The starting design is a 124-residue nanobody directed at the serine/threonine-protein kinase BSK1 of flowering plants, represented here by a sequence that may be just one domain. Its three binding loops, CDR1, CDR2 and CDR3, lie against a mostly helical surface. All structures and effects on binding described here are predictions, not measurements, and may be mistaken.

Target sequence: MVSPTVHARRSLCYLLCDQPDAALQDAMQAQCVYPEWSTAFYMQSVALAKLEMHKDAADMLSEATGLEEKRQRGR

Starting nanobody: DVQLVESGGGLVQPGGSLRLSCAYSGSIRLILNMDWYRQAPGKERELVAGIQIGYGGGADSTNYADSVKGRFTISRDSAKNTVYLQMNSLKPEDTAVYYCNALGRAGVRLENYWGQGTQVTVSS

Folding the sequences together gives this model.
């Protein structure tokens, strides 16, 4: 199983190369490995927005910020 | 609710062909990949073929178990929410119940969804 940081880094590279479909795949794989990792949801949101799937992008952004707020409260 | 329904199984002679279909429906929004698994009597369930979904016009990515490479082809029709497994040059050892699996989400969590299976029997 590939580490979630490898998926996130590769997702970013795909976004920079204007391949948001591949970026989305890697970001979802990152979520598979680390289900409550806010970065995975942020990366999905960016990829979905570039794919013109704006409702789905907004949902992922909302989840990412909610996870980040939960982590900060737990500190 | 998410439903996966397999069809297309049956009895076929060695060397024959079958095309399995897996139709998915319900509240599933995003699918990362869809896989075909099979389970023969007394054996563990094994991956046969998988397809990773390319959104936005990107190409789908496919993979196959070594035992089926060159004989089986996985494909999809996004307009029909259906994944196919074309099985050619069938052998008796391909006899199994074939299961469709989707890794995807209806909400925010990724989950595995399974169909009930379809029997494929390769026999003289």
């Amino acid at each position: 199983m590939v580490s979630p940081t490898v998926h996130a880094r590769r997702s970013l590279c795909y976004l920079l190369c204007d391949q948001p479909d591949a970026a989305l795949q890697d970001a979802m794989q990152a979520q598979c490995v680390y289900p409550e990792w806010s970065t995975a949801f942020y990366m999905q949101s960016v990829a979905l927005a570039k794919l013109e799937m704006h409702k789905d992008a907004a949902d992922m952004l909302s989840e990412a910020t909610g996870l980040e707020e939960k982590r900060q409260r737990g500190r | 609710d998410v439903q996966l329904v397999e069809s297309g199984g049956g009895l076929v002679q060695p060397g024959g062909s079958l095309r399995l279909s897996c139709a998915y429906s319900g509240s599933i929004r995003l699918i990362l990949n869809m896989d075909w698994y099979r389970q023969a009597p007394g054996k563990e369930r094994e991956l046969v073929a998988g397809i990773q979904i390319g959104y936005g016009g990107g190409a789908d990515s496919t993979n196959y178990a070594d035992s089926v490479k060159g004989r089986f082809t996985i494909s999809r029709d996004s307009a029909k929410n259906t994944v196919y497994l074309q099985m050619n040059s069938l052998k008796p050892e391909d006899t199994a119940v074939y299961y469709c699996n989707a890794l995807g989400r209806a909400g925010v969590r990724l989950e595995n969804y399974w169909g009930q299976g379809t029997q494929v029997t390769v026999s003289s």

Residues are numbered sequentially along each chain, not by an antibody scheme. In CDR1, Arg29 forms a salt bridge with target Asp56, while Leu30 and Leu32 supply nonpolar contact. CDR2 lies along target Asp21, Leu24 and Gln25, and CDR3 reaches target residues including Gln31, Cys32, Met60 and Glu63. Each round makes substitutions in the incumbent, the best nanobody so far, and is judged against it.

## Round 1

What does L30V do in CDR1?

The variant scores above the starting design and becomes the incumbent. Leu30 rests against target Leu48, whereas the shorter Val30 meets target Met28 and Asp56. Elsewhere, the binder's Tyr55 leaves target Leu24, and its Arg105 loses a hydrogen bond to target Gln31. The compact valine may seat the loop well enough to outweigh those losses.

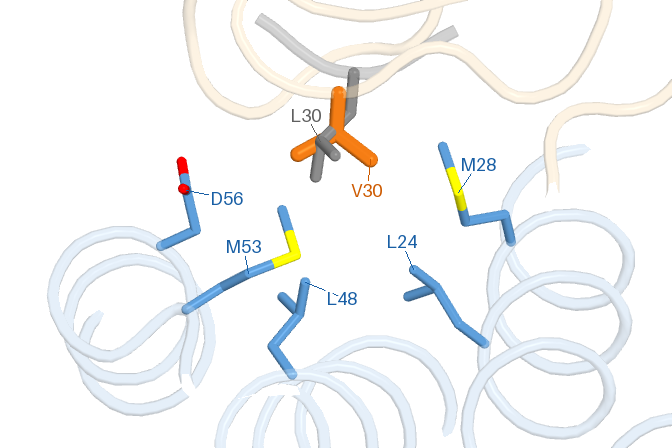
L30V is shown with the old side chain in gray, the new one in orange and target residues, including Met28, Leu48 and Asp56, in blue. The close-ups each come from a single predicted structure, whose polar contacts are dashed; a bond that most other predictions lack is treated as absent in the text.

## Round 2

How does the design fare with V108L and E111Q, both in CDR3?

It ranks lower, so neither is kept. Leu108 retains the backbone hydrogen bond to target Gln31 and the contact with Glu63, but trades target Met60 for Asp59. Position 111 has no steady partner as either residue. The binder's Arg109 gains contact with target Phe41 and a salt bridge to Glu63. Leucine may be less at home beside an acid than valine is against methionine, though the two substitutions cannot be separated.

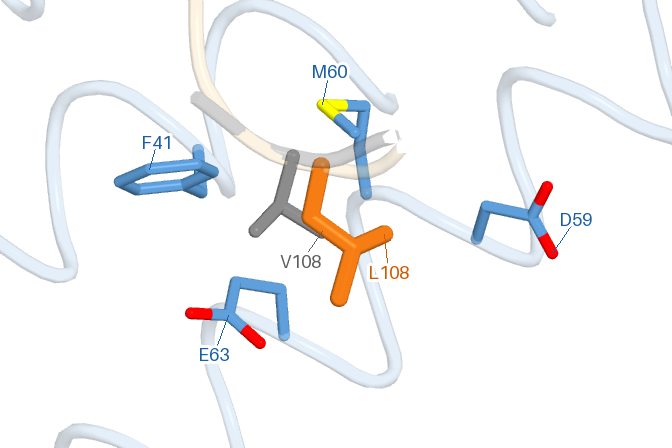
V108L is shown with target Phe41, Asp59, Met60 and Glu63.

## Round 3

What follows when G54S in CDR2 and G107R in CDR3 replace two glycines?

The result is a better predicted binder, and both substitutions carry forward. Gly54 only grazes target Asp21 and Gln25, while Ser54 hydrogen-bonds to Asp21. Arg107, like the glycine before it, hardly reaches target Met60, and the binder's Val108 picks up target Phe41. A hydroxyl suits a carboxylate, making the serine a plausible contributor, but it is not tested alone.

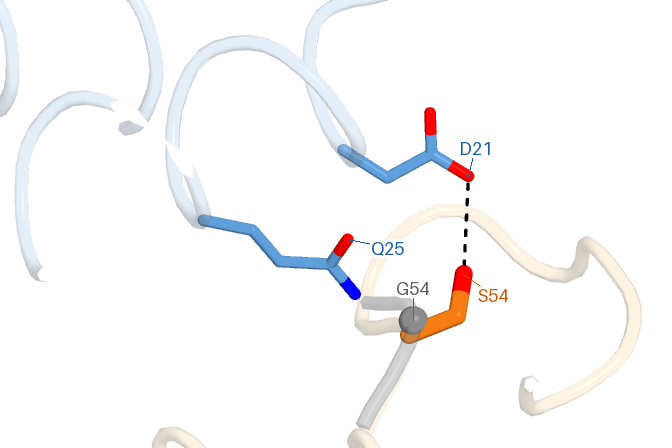
G54S is shown with target Asp21 and Gln25.

## Round 4

How does Y55R in CDR2 compare with the incumbent?

It scores far below it and is dropped. Tyr55 lies against target Met53. Arg55 keeps that contact and also touches target Asp21, though without a salt bridge, and the binder's Val108 regains target Met60. The added contacts do not explain the fall. A flat aromatic ring may simply suit methionine better than a flexible, charged chain does.

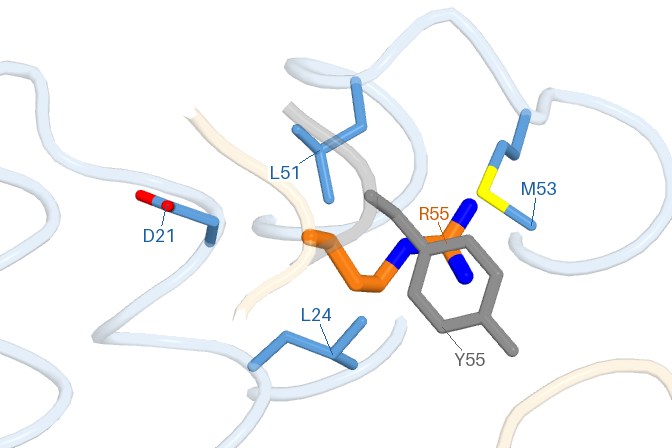
Y55R is shown with target Asp21, Leu24, Leu51 and Met53.

## Round 5

Where do R105T and V108D in CDR3 leave the design?

It ranks far lower, and the incumbent stays. No reliable binding arrangement emerges for the variant. In the incumbent, Arg105 hydrogen-bonds to target Gln44 and touches Met60, while Val108 meets target Phe41 and Glu63. Threonine has much less reach, and aspartate would put a negative charge near an aromatic ring and another acid. Either could be responsible.

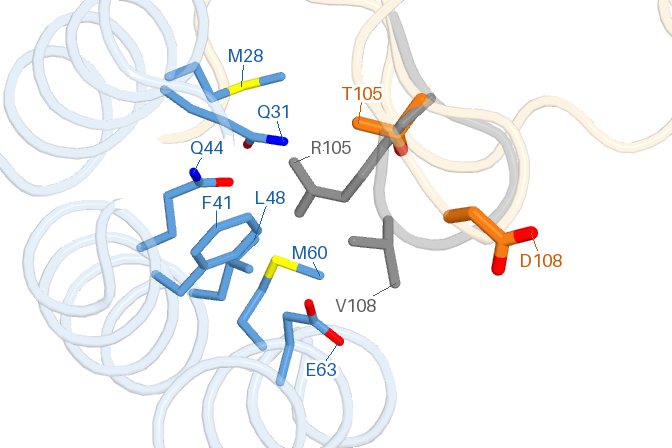
R105T and V108D, laid onto the earlier design's pose, are shown with target residues including Phe41, Gln44, Met60 and Glu63.

## Round 6

What is the effect of R29Y in CDR1 together with G56K in CDR2?

The pair gives a much poorer predicted binder and is discarded. The variant's position on the target is too uncertain to describe. Tyrosine cannot reproduce the salt bridge from Arg29 to target Asp56, and lysine adds bulk where Gly56 just brushes target Asp21 and Leu51. This round cannot apportion the loss.

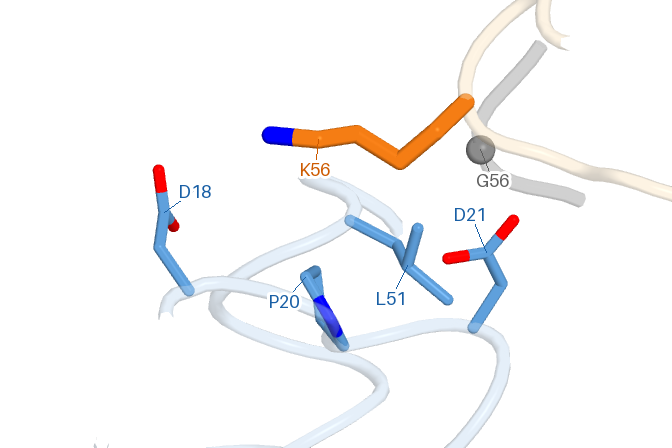
G56K is shown with target Asp18, Pro20, Asp21 and Leu51.

## Round 7

How does L32I, an exchange of isomers in CDR1, turn out?

The variant scores well below the incumbent, which keeps its leucine. Leu32 nestles against target Gln25, Met28 and Gln29. Ile32 makes a backbone hydrogen bond to Gln25, but its nonpolar contact narrows to Met28. Isoleucine branches closer to the backbone, so shape probably matters here as well as hydrophobicity.

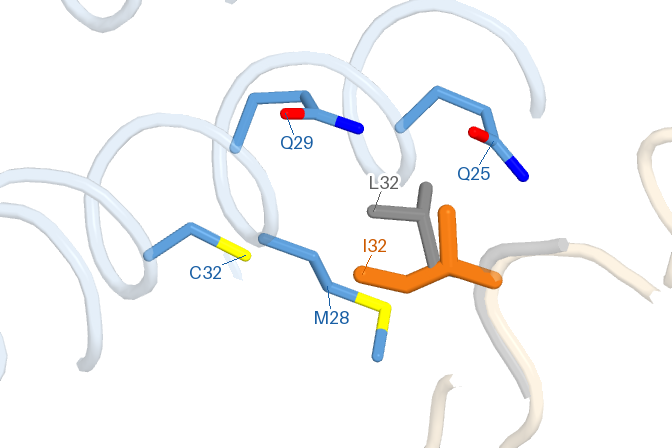
L32I is shown with target Gln25, Met28, Gln29 and Cys32.

## Round 8

What happens with L110E in CDR3?

The design ranks much lower and is set aside. Leu110 covers target Met28, Gln31 and Cys32, whereas the glutamate variant settles into no dependable pose. That patch is uncharged and partly nonpolar, so a carboxylate would probably give up its surrounding water with little in return.

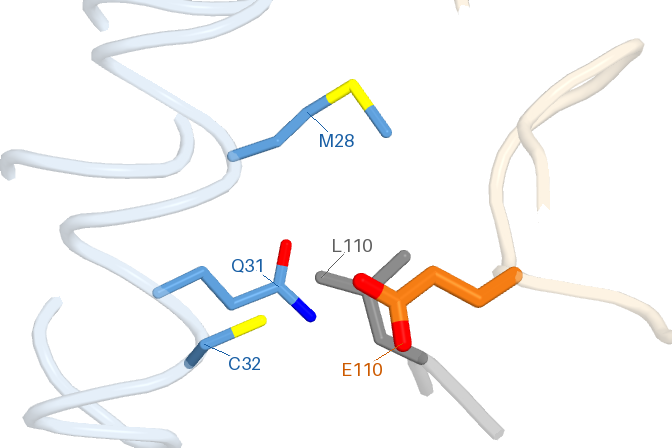
L110E is shown with target Met28, Gln31 and Cys32.

## Round 9

What does R29Y do on its own?

It makes a far poorer predicted binder, so Arg29 stays. The salt bridge to target Asp56 disappears, Tyr29 lies against target Met53, and the nanobody shifts. Its Val30 now meets target Leu24 and Gln25, its Tyr55 moves from target Met53 to Ala22, and its Ser54 loses the hydrogen bond to target Asp21. The charge pair seems to help hold the whole pose. This substitution could suffice for the fall in round 6, though that does not clear G56K.

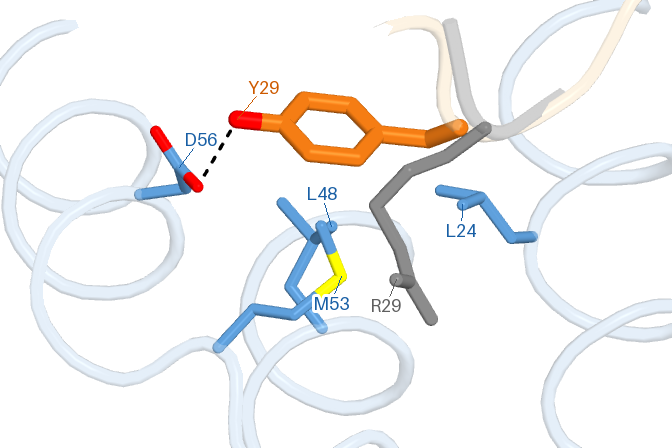
R29Y is shown with target Leu24, Leu48, Met53 and Asp56, the old binder laid onto the new pose.

## Round 10

How do I53V in CDR2 and R105E in CDR3 affect the ranking?

The variant ranks higher and takes over as the incumbent. Val53 preserves the backbone hydrogen bond to target Gln25. Glu105 hydrogen-bonds to target Gln31, where Arg105 bonded to Gln44, and touches Met28 as well as Met60. The binder's Val108 exchanges target Phe41 for Asp59 and Met60, and its Arg109 gains a hydrogen bond to the backbone of target Pro35. A better-seated CDR3 is a reasonable inference, but I53V may share the credit.

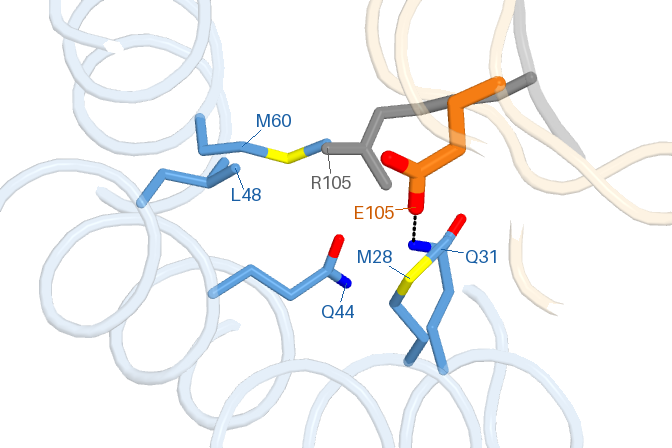
R105E is shown with target Met28, Gln31, Gln44, Leu48 and Met60.

## Round 11

What comes of E105N and R107I in CDR3?

The design scores far below the incumbent, and neither survives. Asn105 hydrogen-bonds to target Gln31 and Gln44 and keeps Met60, but loses Met28. Ile107 touches target Asp59, as Arg107 does in the incumbent. The binder's Arg29 gains a salt bridge to that aspartate. However, Arg109 loses its links to target Pro35 and Glu63, and Leu110 its backbone hydrogen bond to target Gln31. Loosening this end of CDR3 may be the cost.

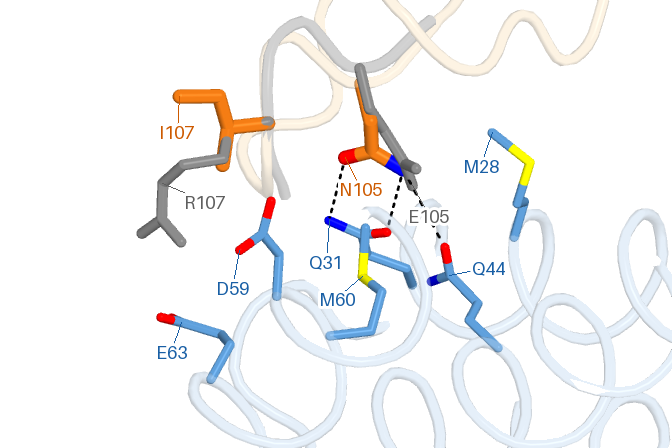
E105N and R107I are shown with target residues including Met28, Gln31, Gln44 and Asp59.

## Round 12

Where does the CDR3 pair R107E and L110M rank?

It ranks lower, leaving the incumbent in place. Met110 reproduces leucine's contacts with target Met28, Gln31 and Cys32. Glu107 leaves target Asp59 and only skims Met60. The binder's Arg29 again gains a salt bridge to target Asp59, while Val30 loses target Asp56. Repulsion between Glu107 and the acidic target surface is plausible, though methionine's flexibility may also count.

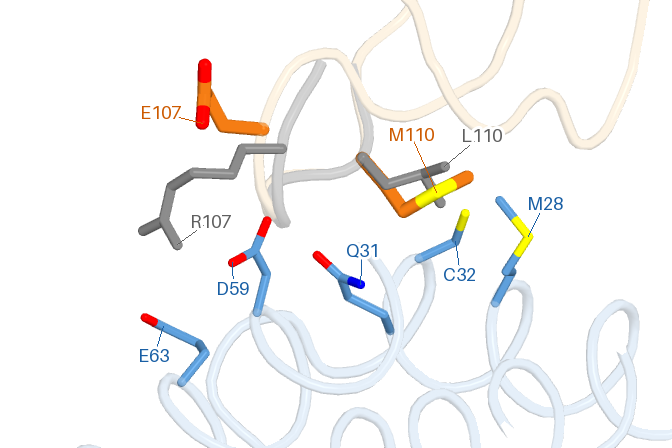
R107E and L110M are shown with target Met28, Gln31, Cys32, Asp59 and Glu63.

## Round 13

What do R29I in CDR1 and G56A in CDR2 do together?

They yield a much poorer predicted binder and are not retained. The variant cannot be placed on the target with confidence. Isoleucine removes the charge that pairs with target Asp56, which fits round 9. Alanine's methyl group might also crowd a loop that passes close to target Asp21 and Leu51.

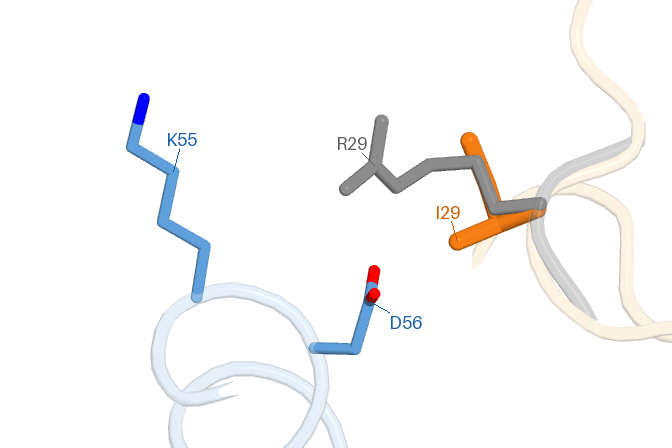
R29I is shown with target Lys55 and Asp56.

## Round 14

How does the design respond to I31K in CDR1?

It ranks far lower, so Ile31 remains. Both side chains make only glancing contact with target Met28, and the interface offers no explanation. Isoleucine may support the loop's own shape.

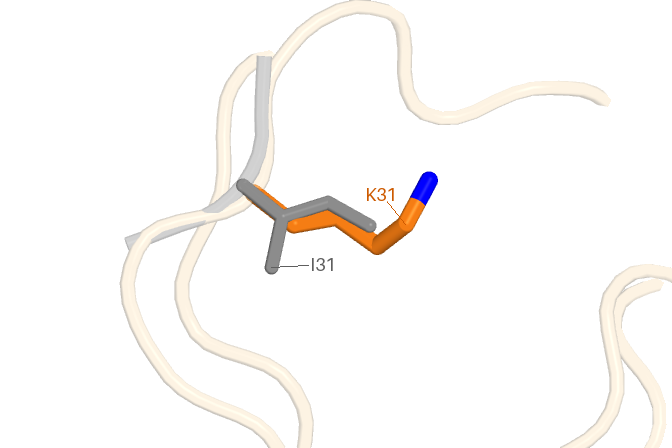
I31K is shown, with no target residue near enough to be drawn.

## Round 15

What is the outcome of L32V in CDR1?

The variant scores well below the incumbent and is rejected. Val32 keeps target Met28 but no longer reaches Gln25 or Gln29, and the binder's Val30 loses target Asp56. A new salt bridge from Arg29 to target Asp59 and a backbone hydrogen bond from Tyr55 to target Asp21 do not compensate. As with isoleucine, branching next to the backbone appears to fit this site poorly.

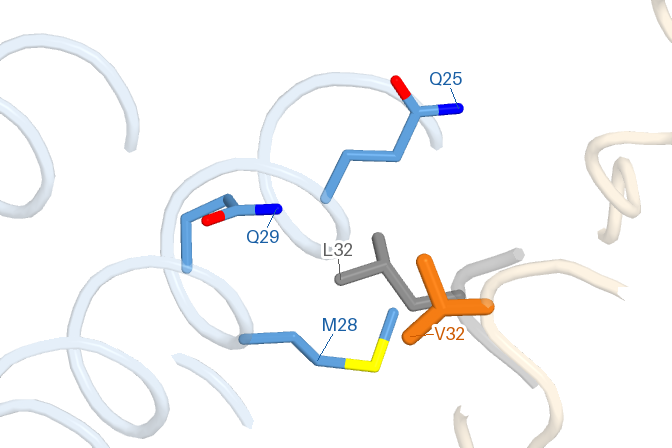
L32V is shown with target Gln25, Met28 and Gln29.

## Round 16

How does V30L in CDR1 fare alongside G56Y in CDR2?

The combination is a far poorer predicted binder and goes no further. Leu30 touches target Leu24 in place of Met28 and Asp56, and Tyr56 presses against target Asp21 and Leu51. The binder's Tyr55 loses target Met53, and its Glu105 loses target Met60. Round 1 already favors valine at position 30, but the bulky tyrosine may also displace its neighbor.

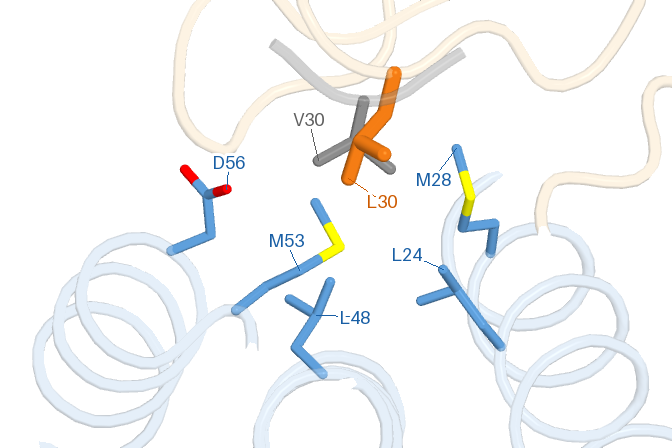
V30L is shown with target Leu24, Met28, Leu48, Met53 and Asp56.

## Round 17

What results from R29S in CDR1 and S54N in CDR2?

The design ranks much lower, and the incumbent holds. Ser29 scarcely reaches target Met53 and Asp56, so the salt bridge is gone. Asn54 still hydrogen-bonds to target Asp21 and lies against it. In CDR3, Arg109 loses target Pro35 and Glu63, and Leu110 its backbone bond to target Gln31. Given round 9, the missing arginine is the likelier cause, though it is not isolated here.

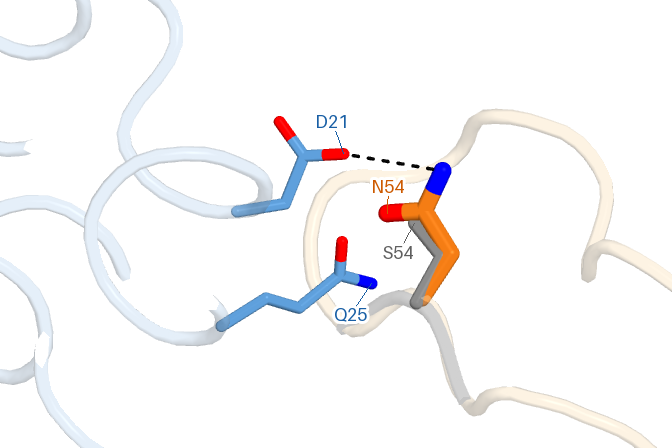
S54N is shown with target Asp21 and Gln25.

## Round 18

What does V53N do in CDR2?

It scores far below the incumbent, so Val53 stays. The backbone hydrogen bond to target Gln25 persists, and the binder's Tyr55 gains one to target Asp21, so the contacts do not account for the result. A nonpolar side chain here may help CDR2 hold its shape.

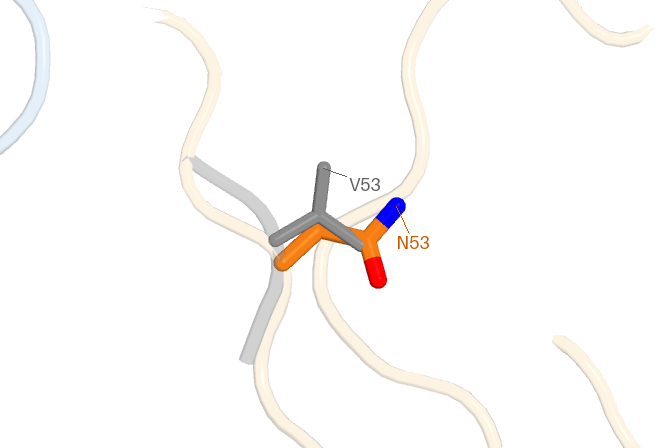
V53N is shown without target residues, since none is close enough to draw.

## What the target wants

The best design overall is the incumbent from round 10, carrying L30V, I53V, G54S, R105E and G107R. It ranks far higher than the starting design, and its interface is predicted with confidence.

Final nanobody: DVQLVESGGGLVQPGGSLRLSCAYSGSIRVILNMDWYRQAPGKERELVAGIQVSYGGGADSTNYADSVKGRFTISRDSAKNTVYLQMNSLKPEDTAVYYCNALGEARVRLENYWGQGTQVTVSS

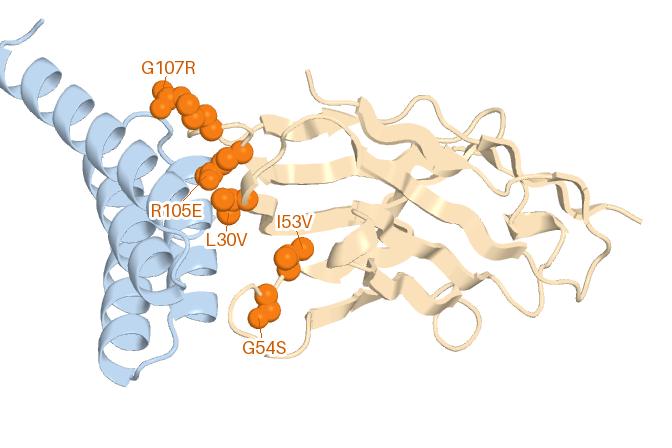
The final complex is shown with the target in pale blue, the binder in pale orange and the side chains that differ from the start as orange spheres.

The predictions favor nonpolar cover around target Met28, supplied by a compact Val30, by Leu32 and by Leu110, which also reaches target Gln31 and Cys32. Beside this patch they favor Arg29, paired with target Asp56, and an aromatic Tyr55 against target Met53.

Substitutions made in pairs give weaker support to a small hydrogen-bond donor at binder position 54 for target Asp21, glutamate at 105 for target Gln31, and arginine at 107 near target Asp59. Val108 and Arg109 complete the CDR3 surface, the arginine linking to target Pro35 and Glu63.

The predictions disfavor removing Arg29, replacing Leu32 with isoleucine or valine, and putting glutamate at 110 or arginine at 55. Acids at 107 or 108 and any side chain at 56 also look risky, though each is tried only with another substitution. Binder positions 31 and 53 appear best kept nonpolar, even though their side chains contribute little direct contact.